Student: The target is GTPase IMAP family member 8, from Neopterygii: RHICLSAAHVTLVLLGRTGSGKSCCGNTILGKNVFQSLLSTKPVTTKCEKQTESIQGRQVTVIDTPDFFGDSLPDPKPHIDTCRSLVAEGPCVYLLVLQLGRFTEGEKKLVEQTERMFGRDVTRRMIILFSYGDDLEGITIQDFLKNAQTELKALVEKCGKRCHVFNNRDTSNRRQVTVLLKNVDFMLDRVKGAMKKKNKESDCIVL

The starting design is a 79-residue minibinder: MSEKAKRFIKEIKEAAKELGDEEDAQLIELAVNGIGFAEDDEEISPEELEAYLKSLIEVVDSKELENKFKQILKSVKNQ

In silico complex, binder last:
Amino acid sequence: RHICLSAAHVTLVLLGRTGSGKSCCGNTILGKNVFQSLLSTKPVTTKCEKQTESIQGRQVTVIDTPDFFGDSLPDPKPHIDTCRSLVAEGPCVYLLVLQLGRFTEGEKKLVEQTERMFGRDVTRRMIILFSYGDDLEGITIQDFLKNAQTELKALVEKCGKRCHVFNNRDTSNRRQVTVLLKNVDFMLDRVKGAMKKKNKESDCIVL
Amino acid sequence: MSEKAKRFIKEIKEAAKELGDEEDAQLIELAVNGIGFAEDDEEISPEELEAYLKSLIEVVDSKELENKFKQILKSVKNQ
């Protein structure tokens, strides 16, 4: 009965630090080189950009964002406000992109900063997306995380242990995108189900 | 409910390892890691697990694994 109104159209918001592979992940999802064509080798993404494609029979919108977390963006607030307006139209999932094997002081506060920008509930709609998955060299992401820094483990835990891995160099591998989208659907169905339970038992009738 | 869901997730992972090729096993690990299990305040309902398993059936290439996932799906529906 809940035949995936969210699965018919989904919005994925890419968040991440400069150098995380964020725009490449967007291109992998869409199966086209649209975000890279908007970047030079020097400048970072400087504004929110939205692209929509039909992927495997469904409408997928990807919003690529500037690095809100570092120092490269002198005034982030208007760009954050633009991102909020772009996601207000419907259900969205936040993909926090981390480069596999790179976890420094700049990465340790990303979830807290994201909560300040998008609200405390953002982590319920967040998946950690590790880029450069070929650097796992045959071990699983779970094995990688067992030996990871405590702060990275805590960050993943705060996002519900939801994580995914992309190898952006393996452009023929569309199954990595299919699996991400299936997991996005699963998460969105759970959010929708939770809101229905709340409406049955409580005072929230807006939905 | 989280104990039942953990058992089915374990069964899914074990089936992928035994019956899938290497790519299927890697994809199932990826899928299972991507859903996480929410903290204690949210549990996976039988309906959610059923829908998820149907989506995994769509992803795998191995017919043996597909058939095993269909058997697990039947068990979920009977719980």

Where do they meet?

Tutor: Binder helices 2 and 3 lie against a target helix carrying R175, V179, K182, N183, F186 and R190. Acidic binder side chains pair with its positive charges, while hydrophobic ones cover V179 and F186. Helix 2 also makes backbone hydrogen bonds to a target strand at C163. All structures and binding effects here come from calculation, not experiment.

Student: What does V60R do, in the binder loop after helix 3?

Tutor: Computed binding goes down, so the starting design remains the parent. V60 grazes target R175, whereas arginine finds no lasting partner, and backbone hydrogen bonds to target R175 and N183 disappear. Repulsion from R175 may be responsible.

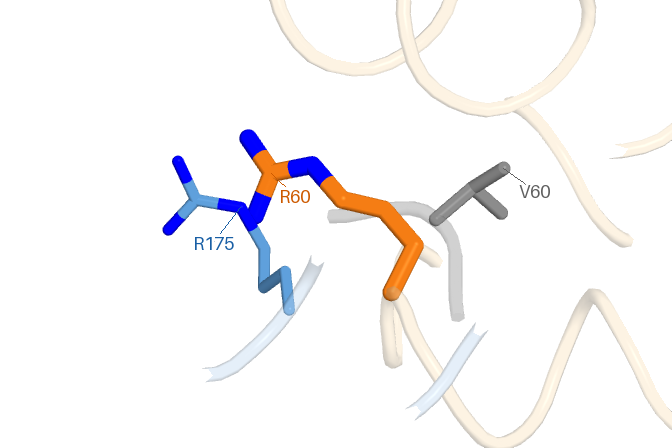
V60R beside target R175, with the old side chain gray, the new one orange and the target blue. Only one of the repeated predictions is pictured each time, with dashes for its possible hydrogen bonds; some don't hold up in repeat predictions, and the text doesn't count them.

Student: And L30F, in helix 2?

Tutor: The calculation disfavors it. Leucine rests on target H164 and V165, while phenylalanine meets I127, R162, C163 and N183 in a shifted pose. Binder E23 loses its salt bridge to target R175, and binder I44 leaves target F186. The ring may be too bulky for the original fit.

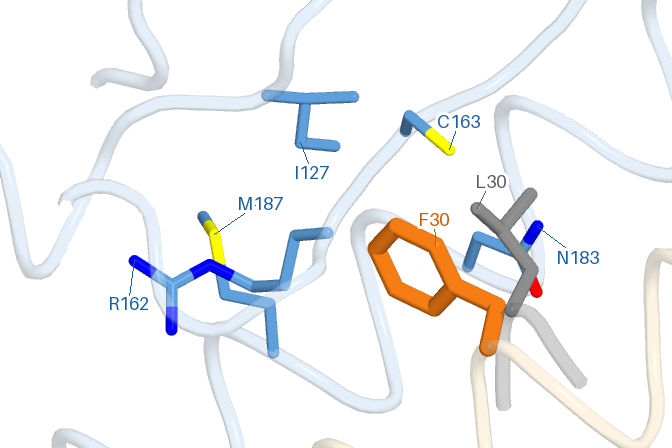
L30F with target I127, R162, C163, N183 and M187, the old binder overlaid on the new pose.

Student: What about L30E?

Tutor: Computed binding goes up, and this variant becomes the parent. Glutamate gives up leucine's packing and only brushes target V165 and N183, so contacts don't explain the gain. Perhaps a flexible, polar side chain is easier to accommodate here.

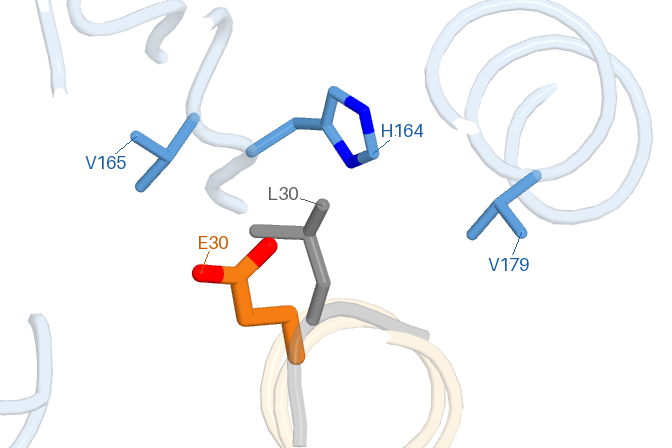
L30E with target H164, V165 and V179.

Student: How does K17R fare, in helix 1?

Tutor: Computed binding is about the same, and the parent stays. Both side chains are positive, and neither has a steady hold on the target.

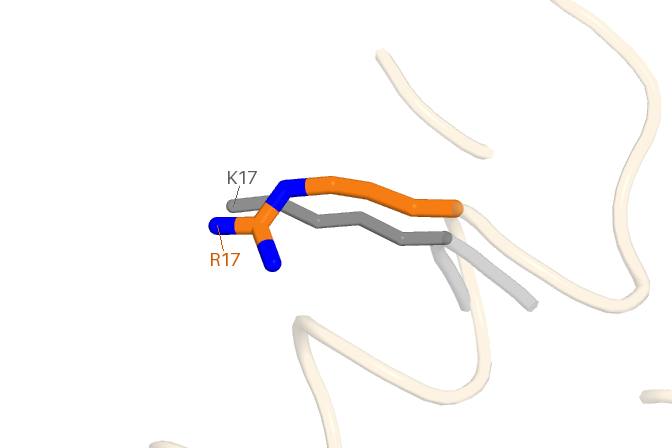
K17R, with no target residue near enough to draw.

Student: What about L27Y in helix 2, with F37W in the following loop?

Tutor: The pair is expected to hurt badly. Tyrosine keeps leucine's contacts with target R175 and V179, adding Q176 and a hydrogen bond to N173. Binder residue 37 moves from skimming target G160 and K161 to lying on F186, while binder V59 leaves target K182. The added contacts don't account for the drop, and neither substitution can be blamed alone.

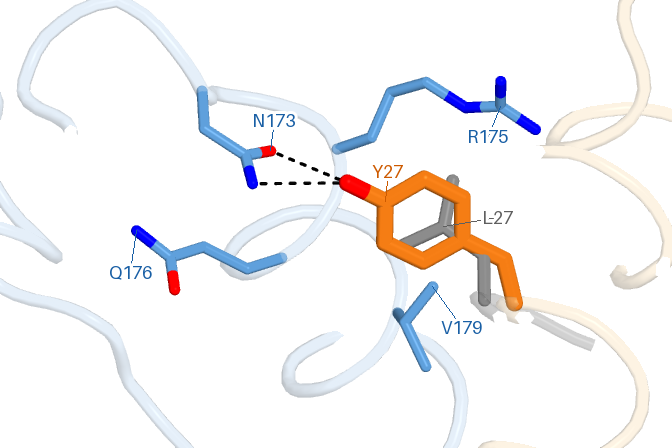
L27Y with target N173, R175, Q176 and V179.

Student: And L27Y with the loop substitution G36D?

Tutor: Computed binding goes down. Tyrosine adds target H164 and Q176 to leucine's contacts, while aspartate loses glycine's light touch on target G160, K161 and R162. The binder shifts, breaking backbone hydrogen bonds to target C163 and N183. Both tyrosine variants suffer, which suggests crowding, though neither isolates it.

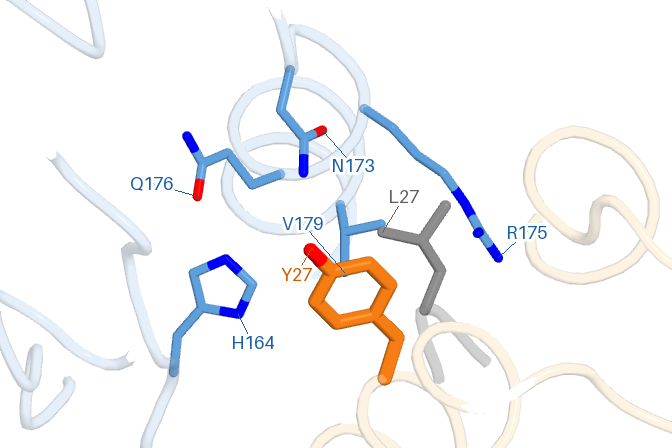
L27Y with target H164, N173, R175, Q176 and V179.

Student: What does A25I do, in helix 2?

Tutor: It is strongly disfavored by the calculation. Neither alanine nor isoleucine steadily touches the target, and binder E30 and N33 actually gain interactions, so the contacts leave this result unexplained.

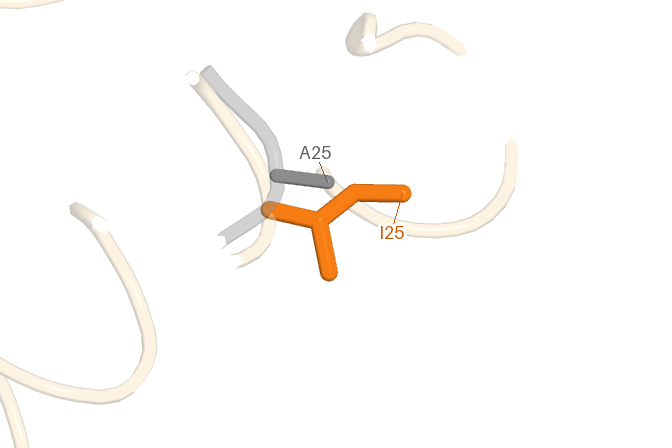
A25I, with no target residue within drawing range.

Student: How about A31D in helix 2, together with G36D?

Tutor: Computed binding goes down sharply. In the parent, A31's backbone hydrogen-bonds to target N183, and G36 skims the target loop around K161. The variant cannot be placed reliably, so its contacts are unknown. A charge near hydrophobic target V179 could be costly, but so could losing glycine's flexibility.

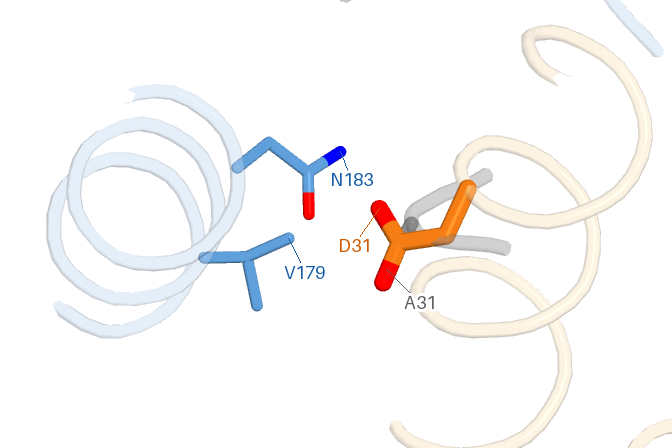
A31D with target V179 and N183, the variant overlaid on the parent's pose.

Student: And Q26E, also in helix 2?

Tutor: Computed binding hardly moves, so it isn't kept. Neither side chain engages the target steadily. Elsewhere, binder E42 gains a salt bridge to target R190, and binder N33 loses its hydrogen bond to target Q142.

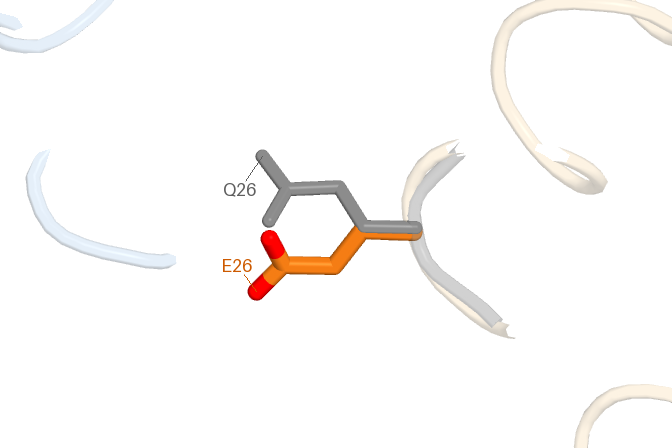
Q26E, with no target residue close enough to show.

Student: What happens with E50D and V59S, both in helix 3?

Tutor: The calculation favors the pair, which joins L30E in the new parent. Position 50 has no steady contact either way. V59 lies against target V179 and K182 and hydrogen-bonds through its backbone to R175, whereas serine only grazes R175, T178 and V179. Binder L27 now reaches target Q176 and binder L56 reaches target K182, though binder D61 loses its salt bridge. The smaller serine may let its neighbors settle closer, but the credit can't be divided.

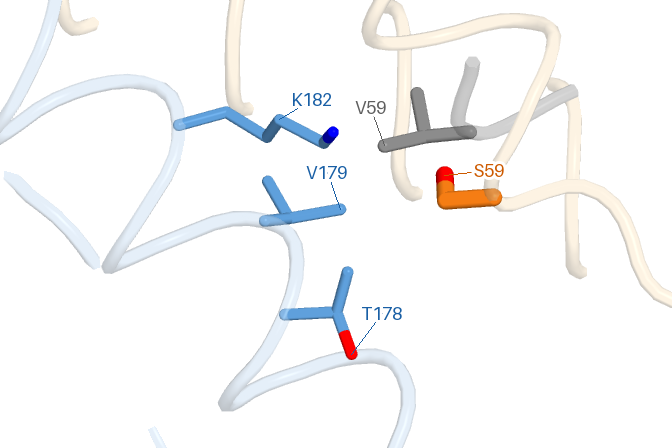
V59S with target T178, V179 and K182.

Student: What about E23Q, in helix 2?

Tutor: It is expected to make little difference, and the parent stands. Glutamate forms a salt bridge with target R175 and a hydrogen bond with N173, but sits near negative D170. Glutamine simply hydrogen-bonds to R175, and binder D61 regains its bridge there. Lost attraction and relieved repulsion may cancel.

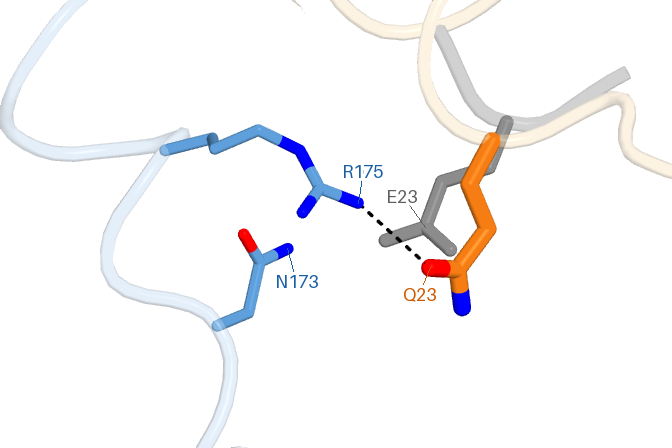
E23Q with target N173 and R175.

Student: And S55D, in helix 3?

Tutor: Computed binding stays roughly level, so serine remains. Aspartate keeps serine's packing against target K182 and adds a salt bridge, but binder L56 loses its contact with that lysine, possibly offsetting the benefit.

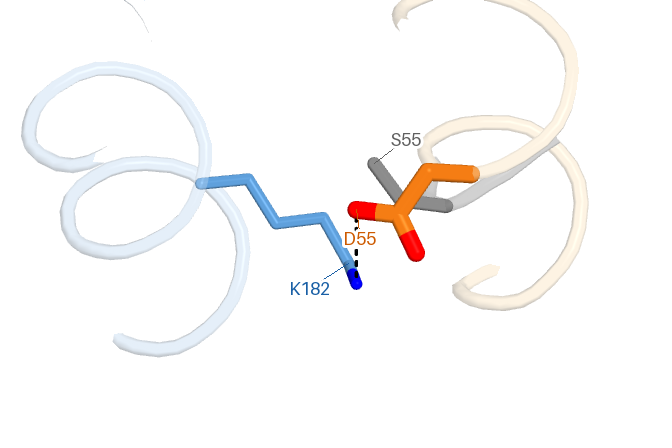
S55D beside target K182.

Student: What does F37W do by itself?

Tutor: It is expected to help, and it enters the parent. Phenylalanine has no steady contact here, while tryptophan lightly touches target G160 and K161. Binder A38 settles on target G160, and binder L27 and A31 on target V179, although binder E23 loses its salt bridge. The benefit may be indirect, with the larger ring adjusting how the loop and helix sit.

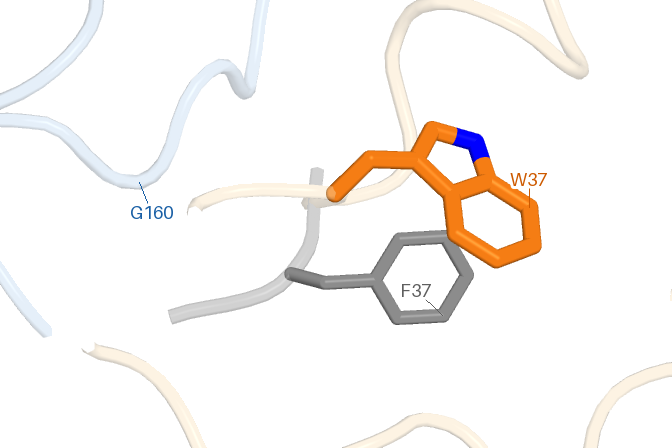
F37W beside target G160.

Student: And S55D on this parent?

Tutor: Now computed binding goes down steeply. Serine only brushes target K182, and aspartate forms a salt bridge with it. But the binder moves: A31 loses target V179 and N183, and G34 loses its backbone bond to target C163. The two parents differ only by F37W, so the effect of S55D appears to depend on that loop residue.

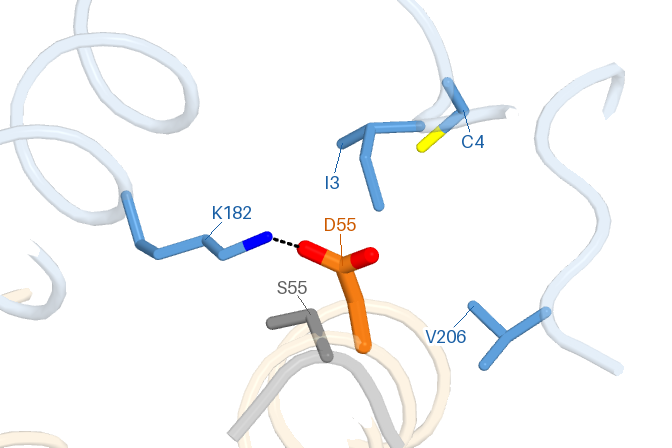
S55D with target I3, C4, K182 and V206.

Student: What if Q26E accompanies S55D?

Tutor: The calculation strongly disfavors that too. Glutamate loses glutamine's faint contact with target I139, and aspartate again pairs with target K182. The pose changes, taking binder A31 off target V179 and binder A38 off target K161. S55D alone already causes a large drop, so it is the likelier cause.

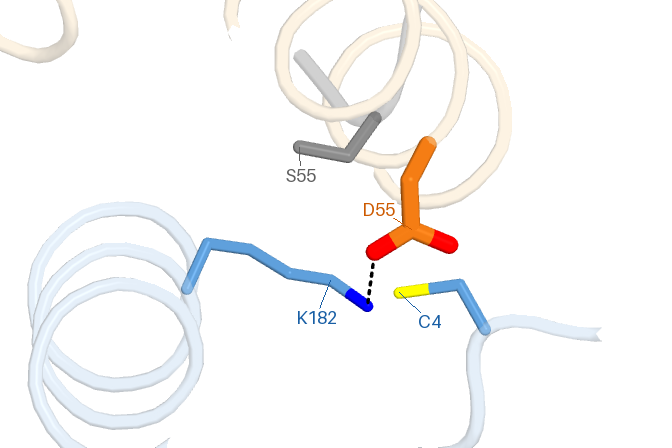
S55D with target C4 and K182.

Student: And Q26E with E58D, in helix 3?

Tutor: Computed binding is essentially unchanged, and the parent is retained. Position 26 again loses its touch on target I139. The shorter acid at 58 preserves both the packing and the salt bridge with target K182, suggesting either length serves.

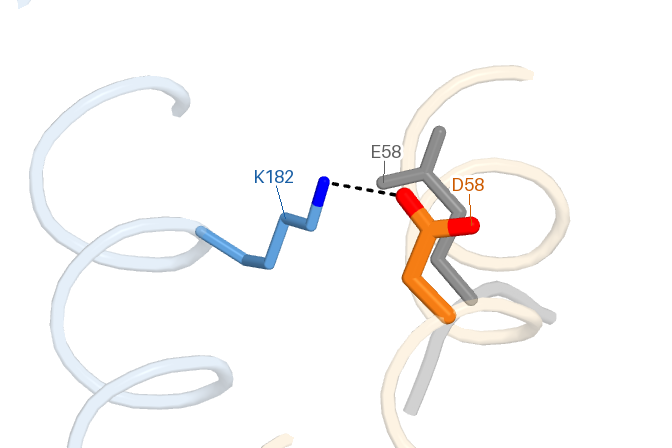
E58D beside target K182.

Student: Which design comes out best overall?

Tutor: The one carrying L30E, F37W, E50D and V59S. Its computed binding is far above the start's, and its interface is confidently predicted. Its sequence is: MSEKAKRFIKEIKEAAKELGDEEDAQLIEEAVNGIGWAEDDEEISPEELDAYLKSLIESVDSKELENKFKQILKSVKNQ

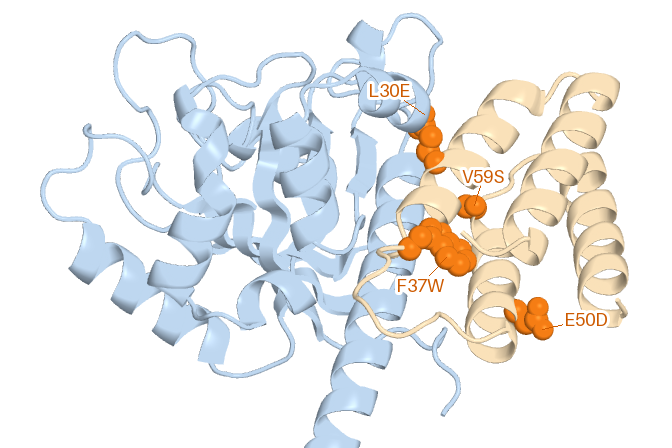
The final complex, with the target pale blue, the binder pale orange and the substituted side chains as orange spheres.

Student: So what does this target want from a binder?

Tutor: The predictions favor a hydrophobic center bordered by acids. Binder L27 and the small A31 cover target V179, while binder I35, I44 and Y52 gather around target F186. Y52 and the backbone of A31 hydrogen-bond to target N183, and binder G34 pairs backbone to backbone with target C163. Around them, binder D24 and D61 meet target R175, an acid at 58 meets target K182, and binder E48, D41 and E42 meet target R190, R162 and K197, respectively.

At the margins, the calculation prefers glutamate at binder position 30, tryptophan at 37, and D50 with S59 as a pair, although none buries much side chain against the target. It disfavors arginine at 60, phenylalanine at 30, isoleucine at 25, the combinations containing L27Y, A31D or G36D, and aspartate at 55 once W37 is present. An extra contact or salt bridge is not expected to help if it pulls helix 2 from its backbone hydrogen bonds.